Minibinder design against a Deinococcus DUF7669 domain-containing protein

The surface of this DUF7669 domain-containing protein from Deinococcus mixes charged, aromatic and aliphatic side chains. A binder has to cover nonpolar patches without stranding the polar groups beside them, which give up water on burial and need new partners.

Target sequence: MTCRDEILSVIRRLIQDRPDGEFGLSEVIQAMRTERSPYHKGTIMSYITSFMCANAPSARYRKYNDLERVGRGRYRLREPHWLPS

Starting minibinder, 93 residues: SEVERRILEAVDQFLDILEEWEEEEEEEPPNPAAAPAERELSAEILYYARRLKDLKRRYGPEGLANPEIRAEFAAALEAGERYLGAMLEYPDQ

Computed backbone of the complex, before any changes:
């Protein structure tokens, strides 16, 4: 399981009962630590804030379009919302 | 000019994200399990974020009219973004 896959799995669980689909960077870090993820905080942060974020500040480092930054420390999942409903 | 505005916007966005990183580091004690290479990359990213803050504080947005000052902003921004990109390659394996 890749770092991106673990992050997405955690995010889907976090937002399951959230009407706005929003989550916090800190929430993902804590959830991954609780699940004994092998990835370190700096790696998780770089994926969420930049590599996975469609509106990251530099297009050079955007690799995926999974997330959208909606505020300081606040993100939203861009993926289809009805899976798995 | 348009270049000056784009540099300032990129600097502001980069700093906003790195303030988020700094808040996470302050809220949680240093984790000794962090890999040395990842710690080095994170330290470099934060170093250049701090340098950009210092340049902004010292010269303000008006300093971007001076091509020498503009080059300092661009160089620091490029370095910080380069280290951020290196994080992508490290954790995939």
């Amino acid at each position: 399981m890749t770092c991106r896959d673990e992050i997405l799995s955690v995010i889907r669980r976090l937002i399951q009962d959230r009407p706005d689909g929003e989550f916090g960077l800190s929430e993902v870090i804590q959830a991954m630590r609780t699940e004994r993820s092998p990835y370190h905080k700096g790696t998780i942060m770089s994926y969420i804030t930049s590599f996975m974020c469609a509106n990251a500040p530099s297009a050079r480092y955007r690799k995926y379009n999974d997330l959208e930054r909606v505020g300081r420390g606040r993100y939203r999942l861009r993926e289809p919302h009805w899976l798995p409903s | 000019s348009e270049v000056e505005r784009r540099i300032l916007e990129a600097v502001d966005q980069f700093l906003d994200i790195l303030e988020e990183w700094e808040e996470e580091e302050e809220e949680e004690p240093p984790n000794p399990a962090a890999a040395p290479a990842e710690r080095e990359l994170s330290a470099e990213i934060l170093y250049y974020a701090r340098r950009l803050k210092d340049l902004k504080r010292r010269y303000g947005p008006e300093g971007l009219a001076n091509p020498e000052i503009r080059a300092e902003f661009a160089a620091a921004l490029e370095a910080g973004e380069r280290y951020l990109g290196a994080m992508l390659e490290y954790p995939d394996q």

All structures and effects on binding described here were computed, and none was tested by experiment. Each design was made from, and compared with, the best one so far, called the reference.

1. The first design changed I to L at position 17 and E to W at position 19, both in helix 1. The starting binder had no reliable placement on the target, so neither residue had assignable contacts. The pair was predicted to be neutral. The placement stayed uncertain, leaving nothing to interpret, and the starting sequence remained the reference.

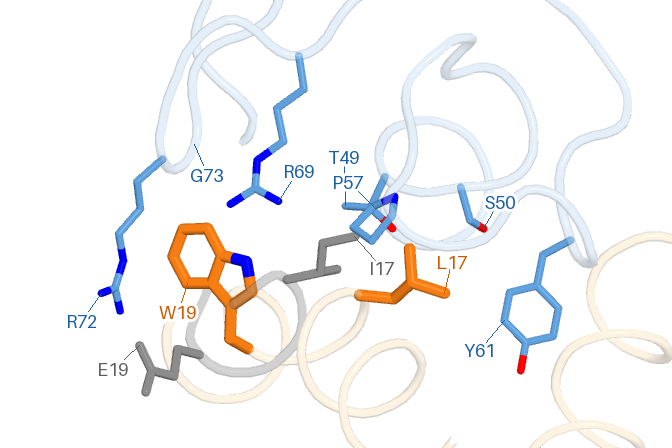
Mutations at binder positions 17 and 19 near target T49, P57, Y61 and R72, with old side chains in gray, new ones in orange and target residues in blue. In every panel, a dashed line is a polar contact in that particular model; the discussion ignores those that don't recur across predictions.

2. In helix 4, L to H at position 84 was combined with P to G at position 91, again with no known contacts beforehand. These mutations were predicted to be beneficial and became the reference. A defined pose emerged, with binder H84 against target Y61 and a hydrogen bond between the backbones of binder G91 and target C3. Histidine can pack against an aromatic ring, and replacing proline frees a backbone NH, so either could have helped.

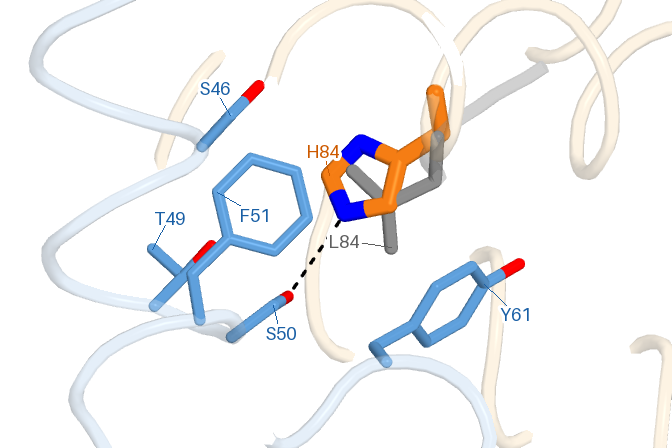
L to H at binder position 84, with target S50, F51 and Y61.

3. The single mutation E to I at position 24 altered a loop residue just after helix 1 that had no persistent target contact. It was predicted to be strongly beneficial and was carried forward. The isoleucine nestled among target L25, S26, I29, K41 and M45, while binder E28 gained contacts with target S26, I29 and Q30. A branched hydrocarbon probably suited this largely nonpolar patch, where a carboxylate would be costly to bury.

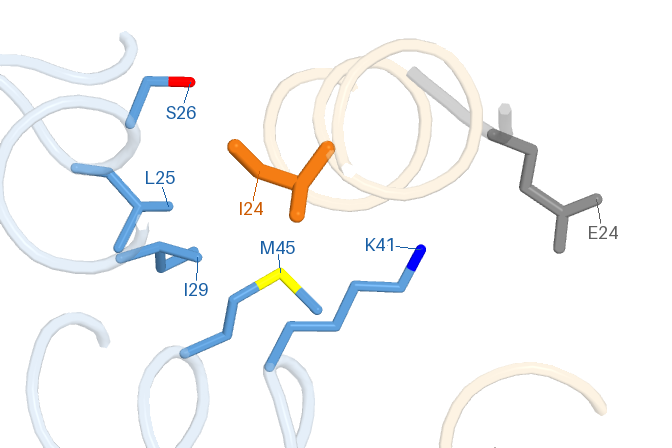
E to I at binder position 24 among target L25, S26, I29, K41 and M45, with the old binder superposed on the new pose.

4. This design made E to D at position 19 and G to V at position 91. The glutamate had formed a salt bridge with target R72, and the glycine a backbone hydrogen bond with target C3. The prediction was strongly deleterious, and the design was dropped. No dependable pose remained. Shorter reach at 19 or crowding at 91 could have been responsible.

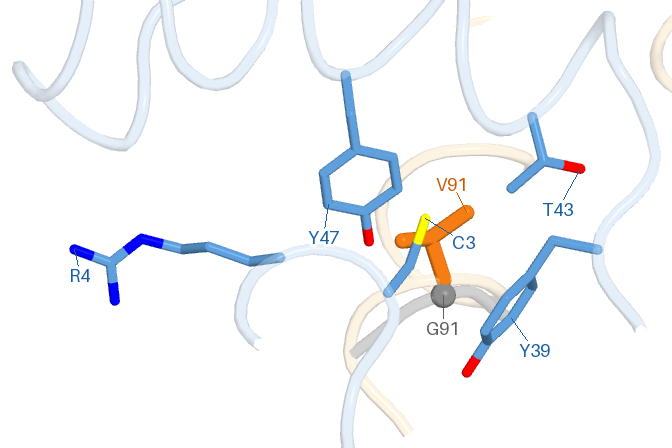
G to V at binder position 91 near target C3, Y39 and Y47, with the variant superposed on the reference pose.

5. S to Q at position 42, in helix 2, accompanied E to D at position 81, in helix 4. The serine had only grazed target H40 and G42, whereas the glutamate paired with target R60 and lay against Y61. Together they were predicted to be strongly deleterious and were not kept. Binder Q42 brushed target G42, D81 lost the salt bridge, and E20 lost its hold on target G73. The shorter acid may have mattered, but so may the added bulk at 42.

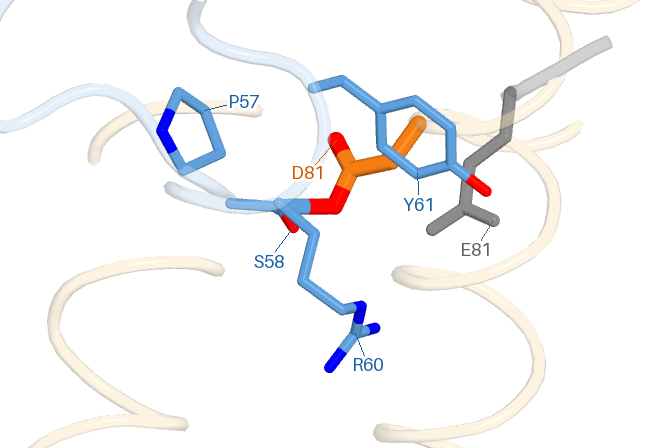
E to D at binder position 81, with target R60 and Y61.

6. Three mutations came together: Q to E at position 13 and D to E at position 16 in helix 1, and A to L at position 33 in the following loop. The old residues had, respectively, rested on target P57, paired with R69 and skimmed P38. The set was predicted to be beneficial and became the reference. Binder E13 now covered target P57 and S58, E16 kept the R69 salt bridge, and L33 lay against target R36. The extra packing plausibly helped, although no single mutation could be credited.

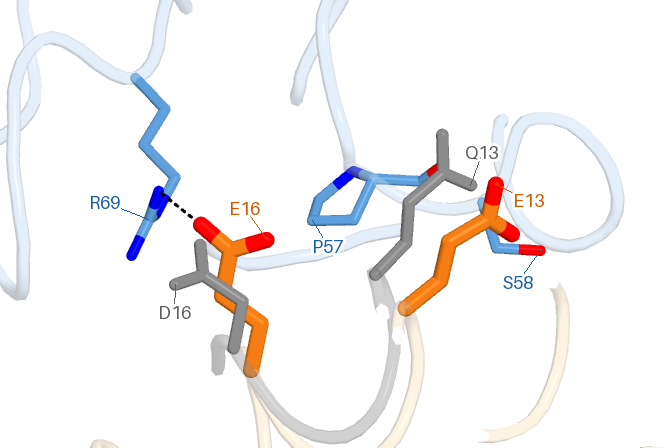
Q to E and D to E at binder positions 13 and 16, with target P57, S58 and R69.

7. The mutations were I to L at position 17, I to M at position 24 and P to Y at position 32. Binder I17 had touched target T49 and P57, I24 had filled the patch around target L25 and M45, and P32 had no lasting contact. This combination was predicted to be strongly deleterious and was set aside. The binder no longer docked convincingly. Both isoleucine replacements preserved hydrophobicity, so side-chain shape or the loss of proline's rigidity was a likelier cause.

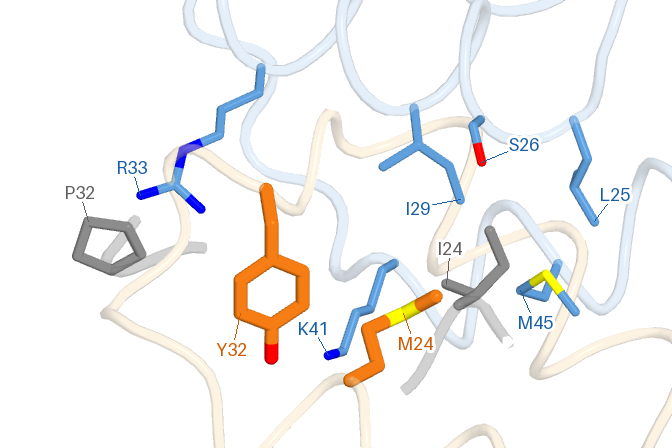
I to M and P to Y at binder positions 24 and 32 near target L25, I29, R33 and M45, with the variant superposed on the reference pose.

8. E to A at position 19, made alone, removed the side chain that lay along target R72 and formed a salt bridge with it. The mutation was predicted to be deleterious, so the reference stood. Alanine made only marginal contact with the arginine, and some packing in the binder's loop also disappeared. The simplest inference was that target R72 favored an acidic partner.

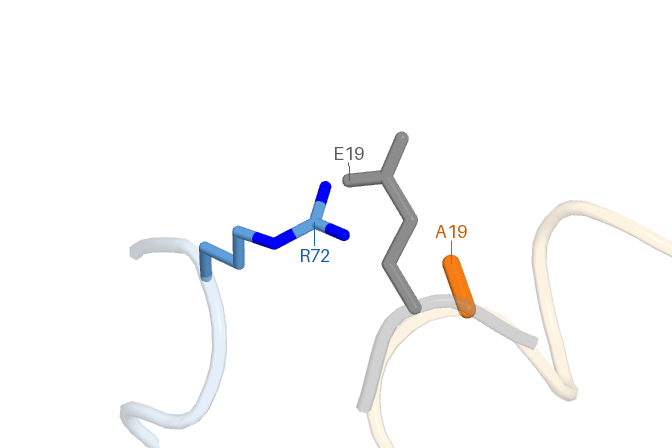
E to A at binder position 19, with target R72.

9. L to D at position 33 was paired with E to I at position 38, in helix 2. The leucine had rested on target R36. The glutamate had packed against target Y39 and H40 and hydrogen-bonded to T43 and the H40 backbone. The pair was predicted to be strongly deleterious and was discarded. Binder D33 gained a salt bridge with target R36, but I38 retained only packing on H40. The lost hydrogen bonds, which a hydrocarbon side chain cannot make, may have outweighed the new ion pair.

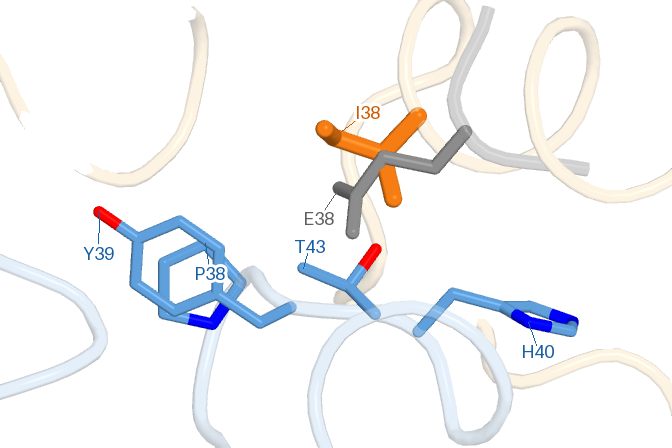
E to I at binder position 38, with target Y39, H40 and T43.

10. This design combined I to F at position 24, A to L at position 35 and E to D at position 81. Binder I24 had occupied its nonpolar patch, A35 had grazed target P38, and E81 had engaged target R60 and Y61. The net effect was predicted to be neutral, and the reference was retained. Binder F24 sat against target H40, K41 and M45, away from L25 and I29, while L35 found no steady partner. Binder D81 kept the R60 salt bridge and hydrogen-bonded to Y61. Aspartate could therefore reach, which cast more suspicion on position 42 in design 5.

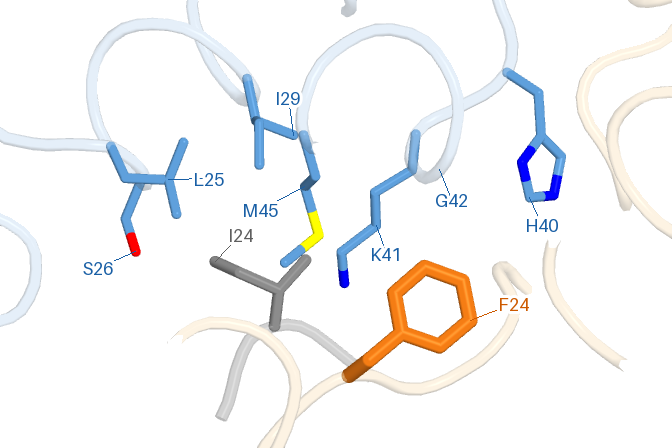
I to F at binder position 24, with target L25, I29, H40, K41 and M45.

11. E to A at position 19 returned, now with E to D at position 23, one helical turn along. Binder E19 had held the salt bridge to target R72, which E23 scarcely reached. The two were predicted to be beneficial and formed the new reference. Binder D23 took over the salt bridge, the A19 backbone hydrogen-bonded to R72, and E20 gained packing on target Y75. Since design 8 differed only at position 23, the aspartate accounted for the reversal, probably by restoring the arginine's acidic partner.

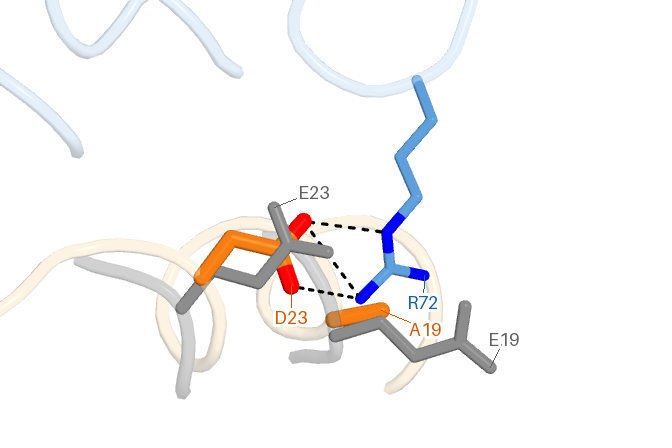
E to A and E to D at binder positions 19 and 23, with target R72.

12. A to E at position 37, in helix 2, joined M to L at position 87 and L to G at position 88, in helix 4. The alanine had no stable contact, the methionine lay on target G42, T43, S46 and F51, and the leucine on target Y47, F51 and K63. The design was predicted to be beneficial and was adopted. Binder E37 stayed free, L87 kept to target G42 and T43, and the G88 backbone hydrogen-bonded to target Y47. Binder H84 and I17 also reached target S50, and F14 reached Y61. Smaller side chains may have let the helices settle closer.

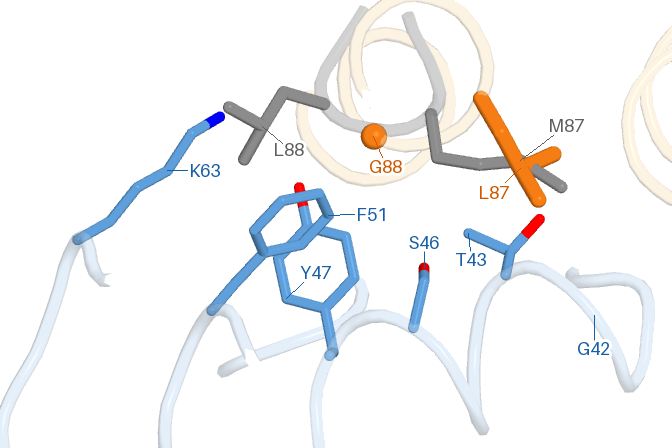
M to L and L to G at binder positions 87 and 88, with target G42, T43, Y47 and F51.

13. Helix 4 received H to D at position 84 and L to E at position 87. The histidine had hydrogen-bonded to target S50 and packed against F51 and Y61, and the leucine had covered target G42 and T43. These mutations were predicted to be strongly deleterious and were not retained. The model lost any clear binding pose, probably because carboxylates were poorly suited to this uncharged part of the target.

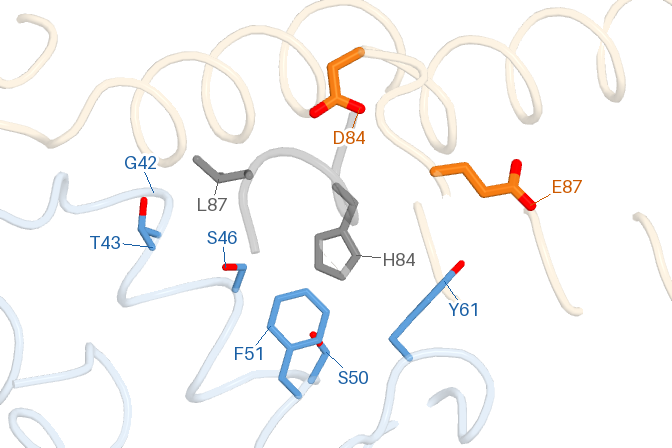
H to D and L to E at binder positions 84 and 87 near target T43, S50, F51 and Y61, with the variant superposed on the reference pose.

14. A to D at position 19 came with H to R at position 84. The alanine had bonded to target R72 through its backbone, and the histidine had contacted target S50, F51 and Y61. A strongly deleterious effect was predicted, leaving the reference unchanged. Binder D19 touched R72 without forming a salt bridge. Binder R84 kept S50 and F51 but lost Y61, as did binder F14. A compact ring may have fitted better than arginine, though position 19 could also have contributed.

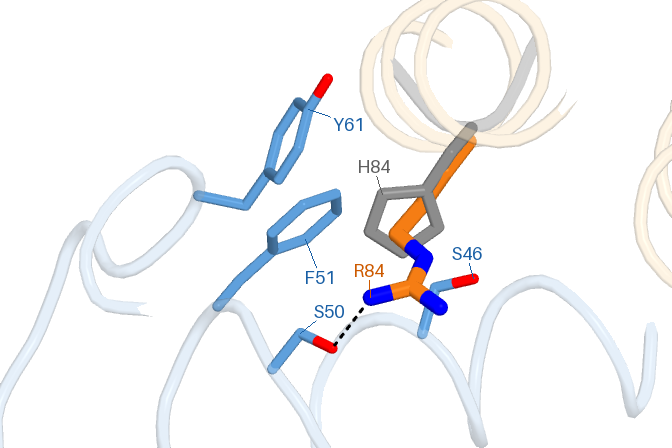
H to R at binder position 84, with target S50, F51 and Y61.

15. The next mutations were E to Q at position 20 and S to K at position 42. Binder E20 had formed a salt bridge with target R69, packed on R72 and Y75, and hydrogen-bonded to Y75 and the G73 backbone. Binder S42 had only skirted target H40 and G42. The pair was predicted to be strongly deleterious and was dropped. Binder Q20 merely brushed target L25, K42 lay on H40, and binder positions 13, 16 and 19 lost contacts too. Neutralizing E20 plausibly unseated helix 1, although position 42 was again enlarged.

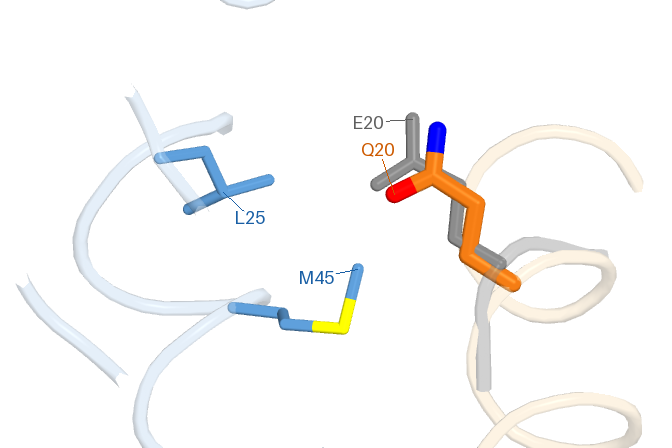
E to Q at binder position 20 near target L25 and M45, with the old binder superposed on the new pose.

16. D to L at position 23 and E to K at position 27 replaced two acids. The first had paired with target R72, and the second with target R33 while packing on K41. The result was predicted to be deleterious, and the reference stayed. Binder L23 still lay against R72, while K27 only just reached target S26. Losing both salt bridges and adding a positive charge near basic residues offered a likely explanation.

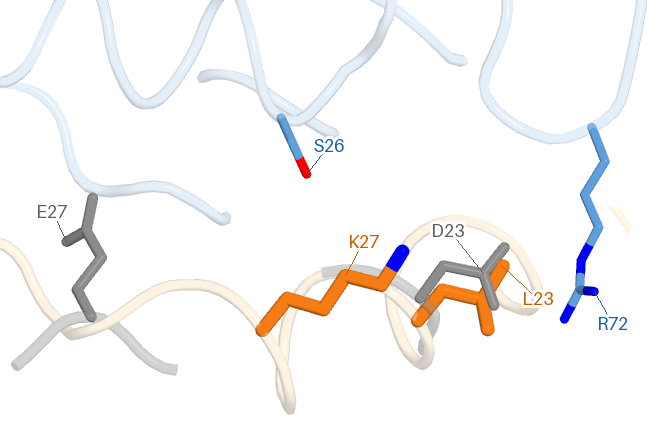
D to L and E to K at binder positions 23 and 27 near target R72 and S26, with the old binder superposed on the new pose.

17. I to L at position 17 was combined with E to Q at position 38. The isoleucine had packed on target S50, P57 and Y61, and the glutamate had hydrogen-bonded to target T43 and the H40 backbone. Both together were predicted to be strongly deleterious and were left out. No trustworthy pose was found. Altered branching at 17 or weaker hydrogen-bond acceptance at 38 could explain this, and designs 7 and 9 implicated both positions without isolating either.

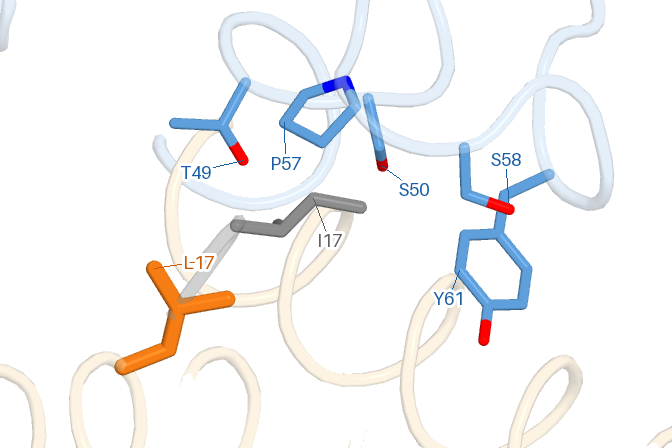
I to L at binder position 17 near target S50, P57 and Y61, with the variant superposed on the reference pose.

18. This design made R to M at position 39, in helix 2, and Q to M at position 93, the C terminus. The arginine had leaned on target H40, and the glutamine had lightly touched target M1 and Y39. The mutations were predicted to be deleterious and were not kept. The methionines reproduced those contacts, so local interactions did not explain the result. Elsewhere, binder F14 lost target Y61, and E27 lost target R33 and K41.

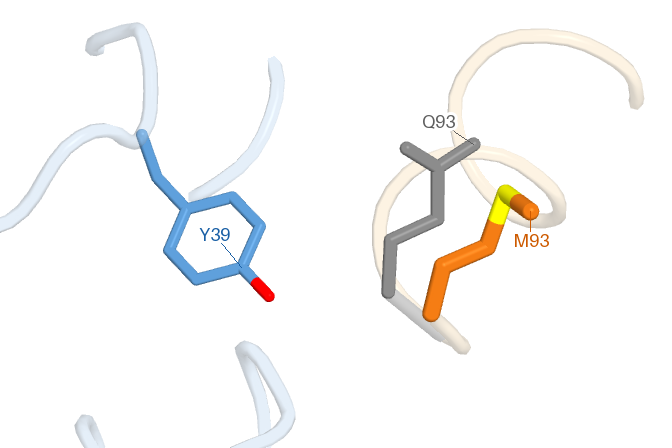
Q to M at binder position 93, with target Y39.

Design 12 was the best overall, carrying the mutations from designs 2, 3, 6, 11 and 12. It had a confidently modeled interface and was predicted to be a large improvement on the start.

Final sequence: SEVERRILEAVDEFLEILAEWEDIEEEEPPNPLAAPEERELSAEILYYARRLKDLKRRYGPEGLANPEIRAEFAAALEAGERYHGALGEYGDQ

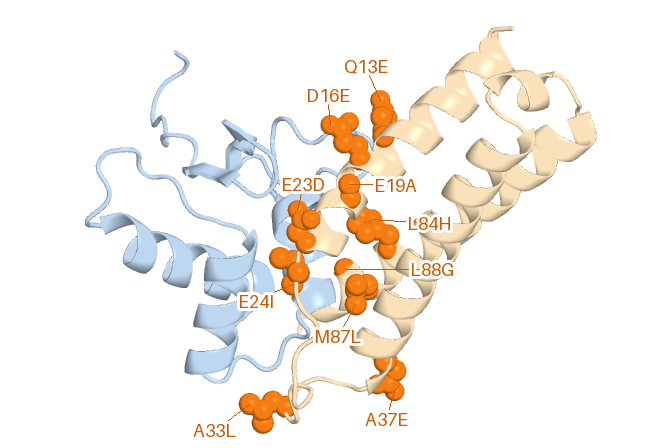
The final complex, with the target in pale blue, the binder in pale orange and side chains that differ from the start as orange spheres.

The predictions favored a hydrophobic residue at binder position 24, where isoleucine against target L25, I29 and M45 gave the clearest single gain. They also favored well-placed acids: binder E16 and E20 at target R69, D23 at R72, E27 at R33, E or D at position 81 facing R60, and E38 hydrogen-bonding to T43 and the H40 backbone. Around target S50, F51 and Y61, the preferred binder residues were I17 and H84. Helix 4 continued with L87 on target G42 and T43, and glycines at 88 and 91 whose backbones met target Y47 and C3.

The predictions argued against leaving target R72 without an acidic partner. On evidence from combined mutations only, they also disfavored removing the charge at binder positions 20, 27 or 38, placing charged residues at 84 or 87, enlarging 42 or 91, and using aspartate at 19 or leucine at 17.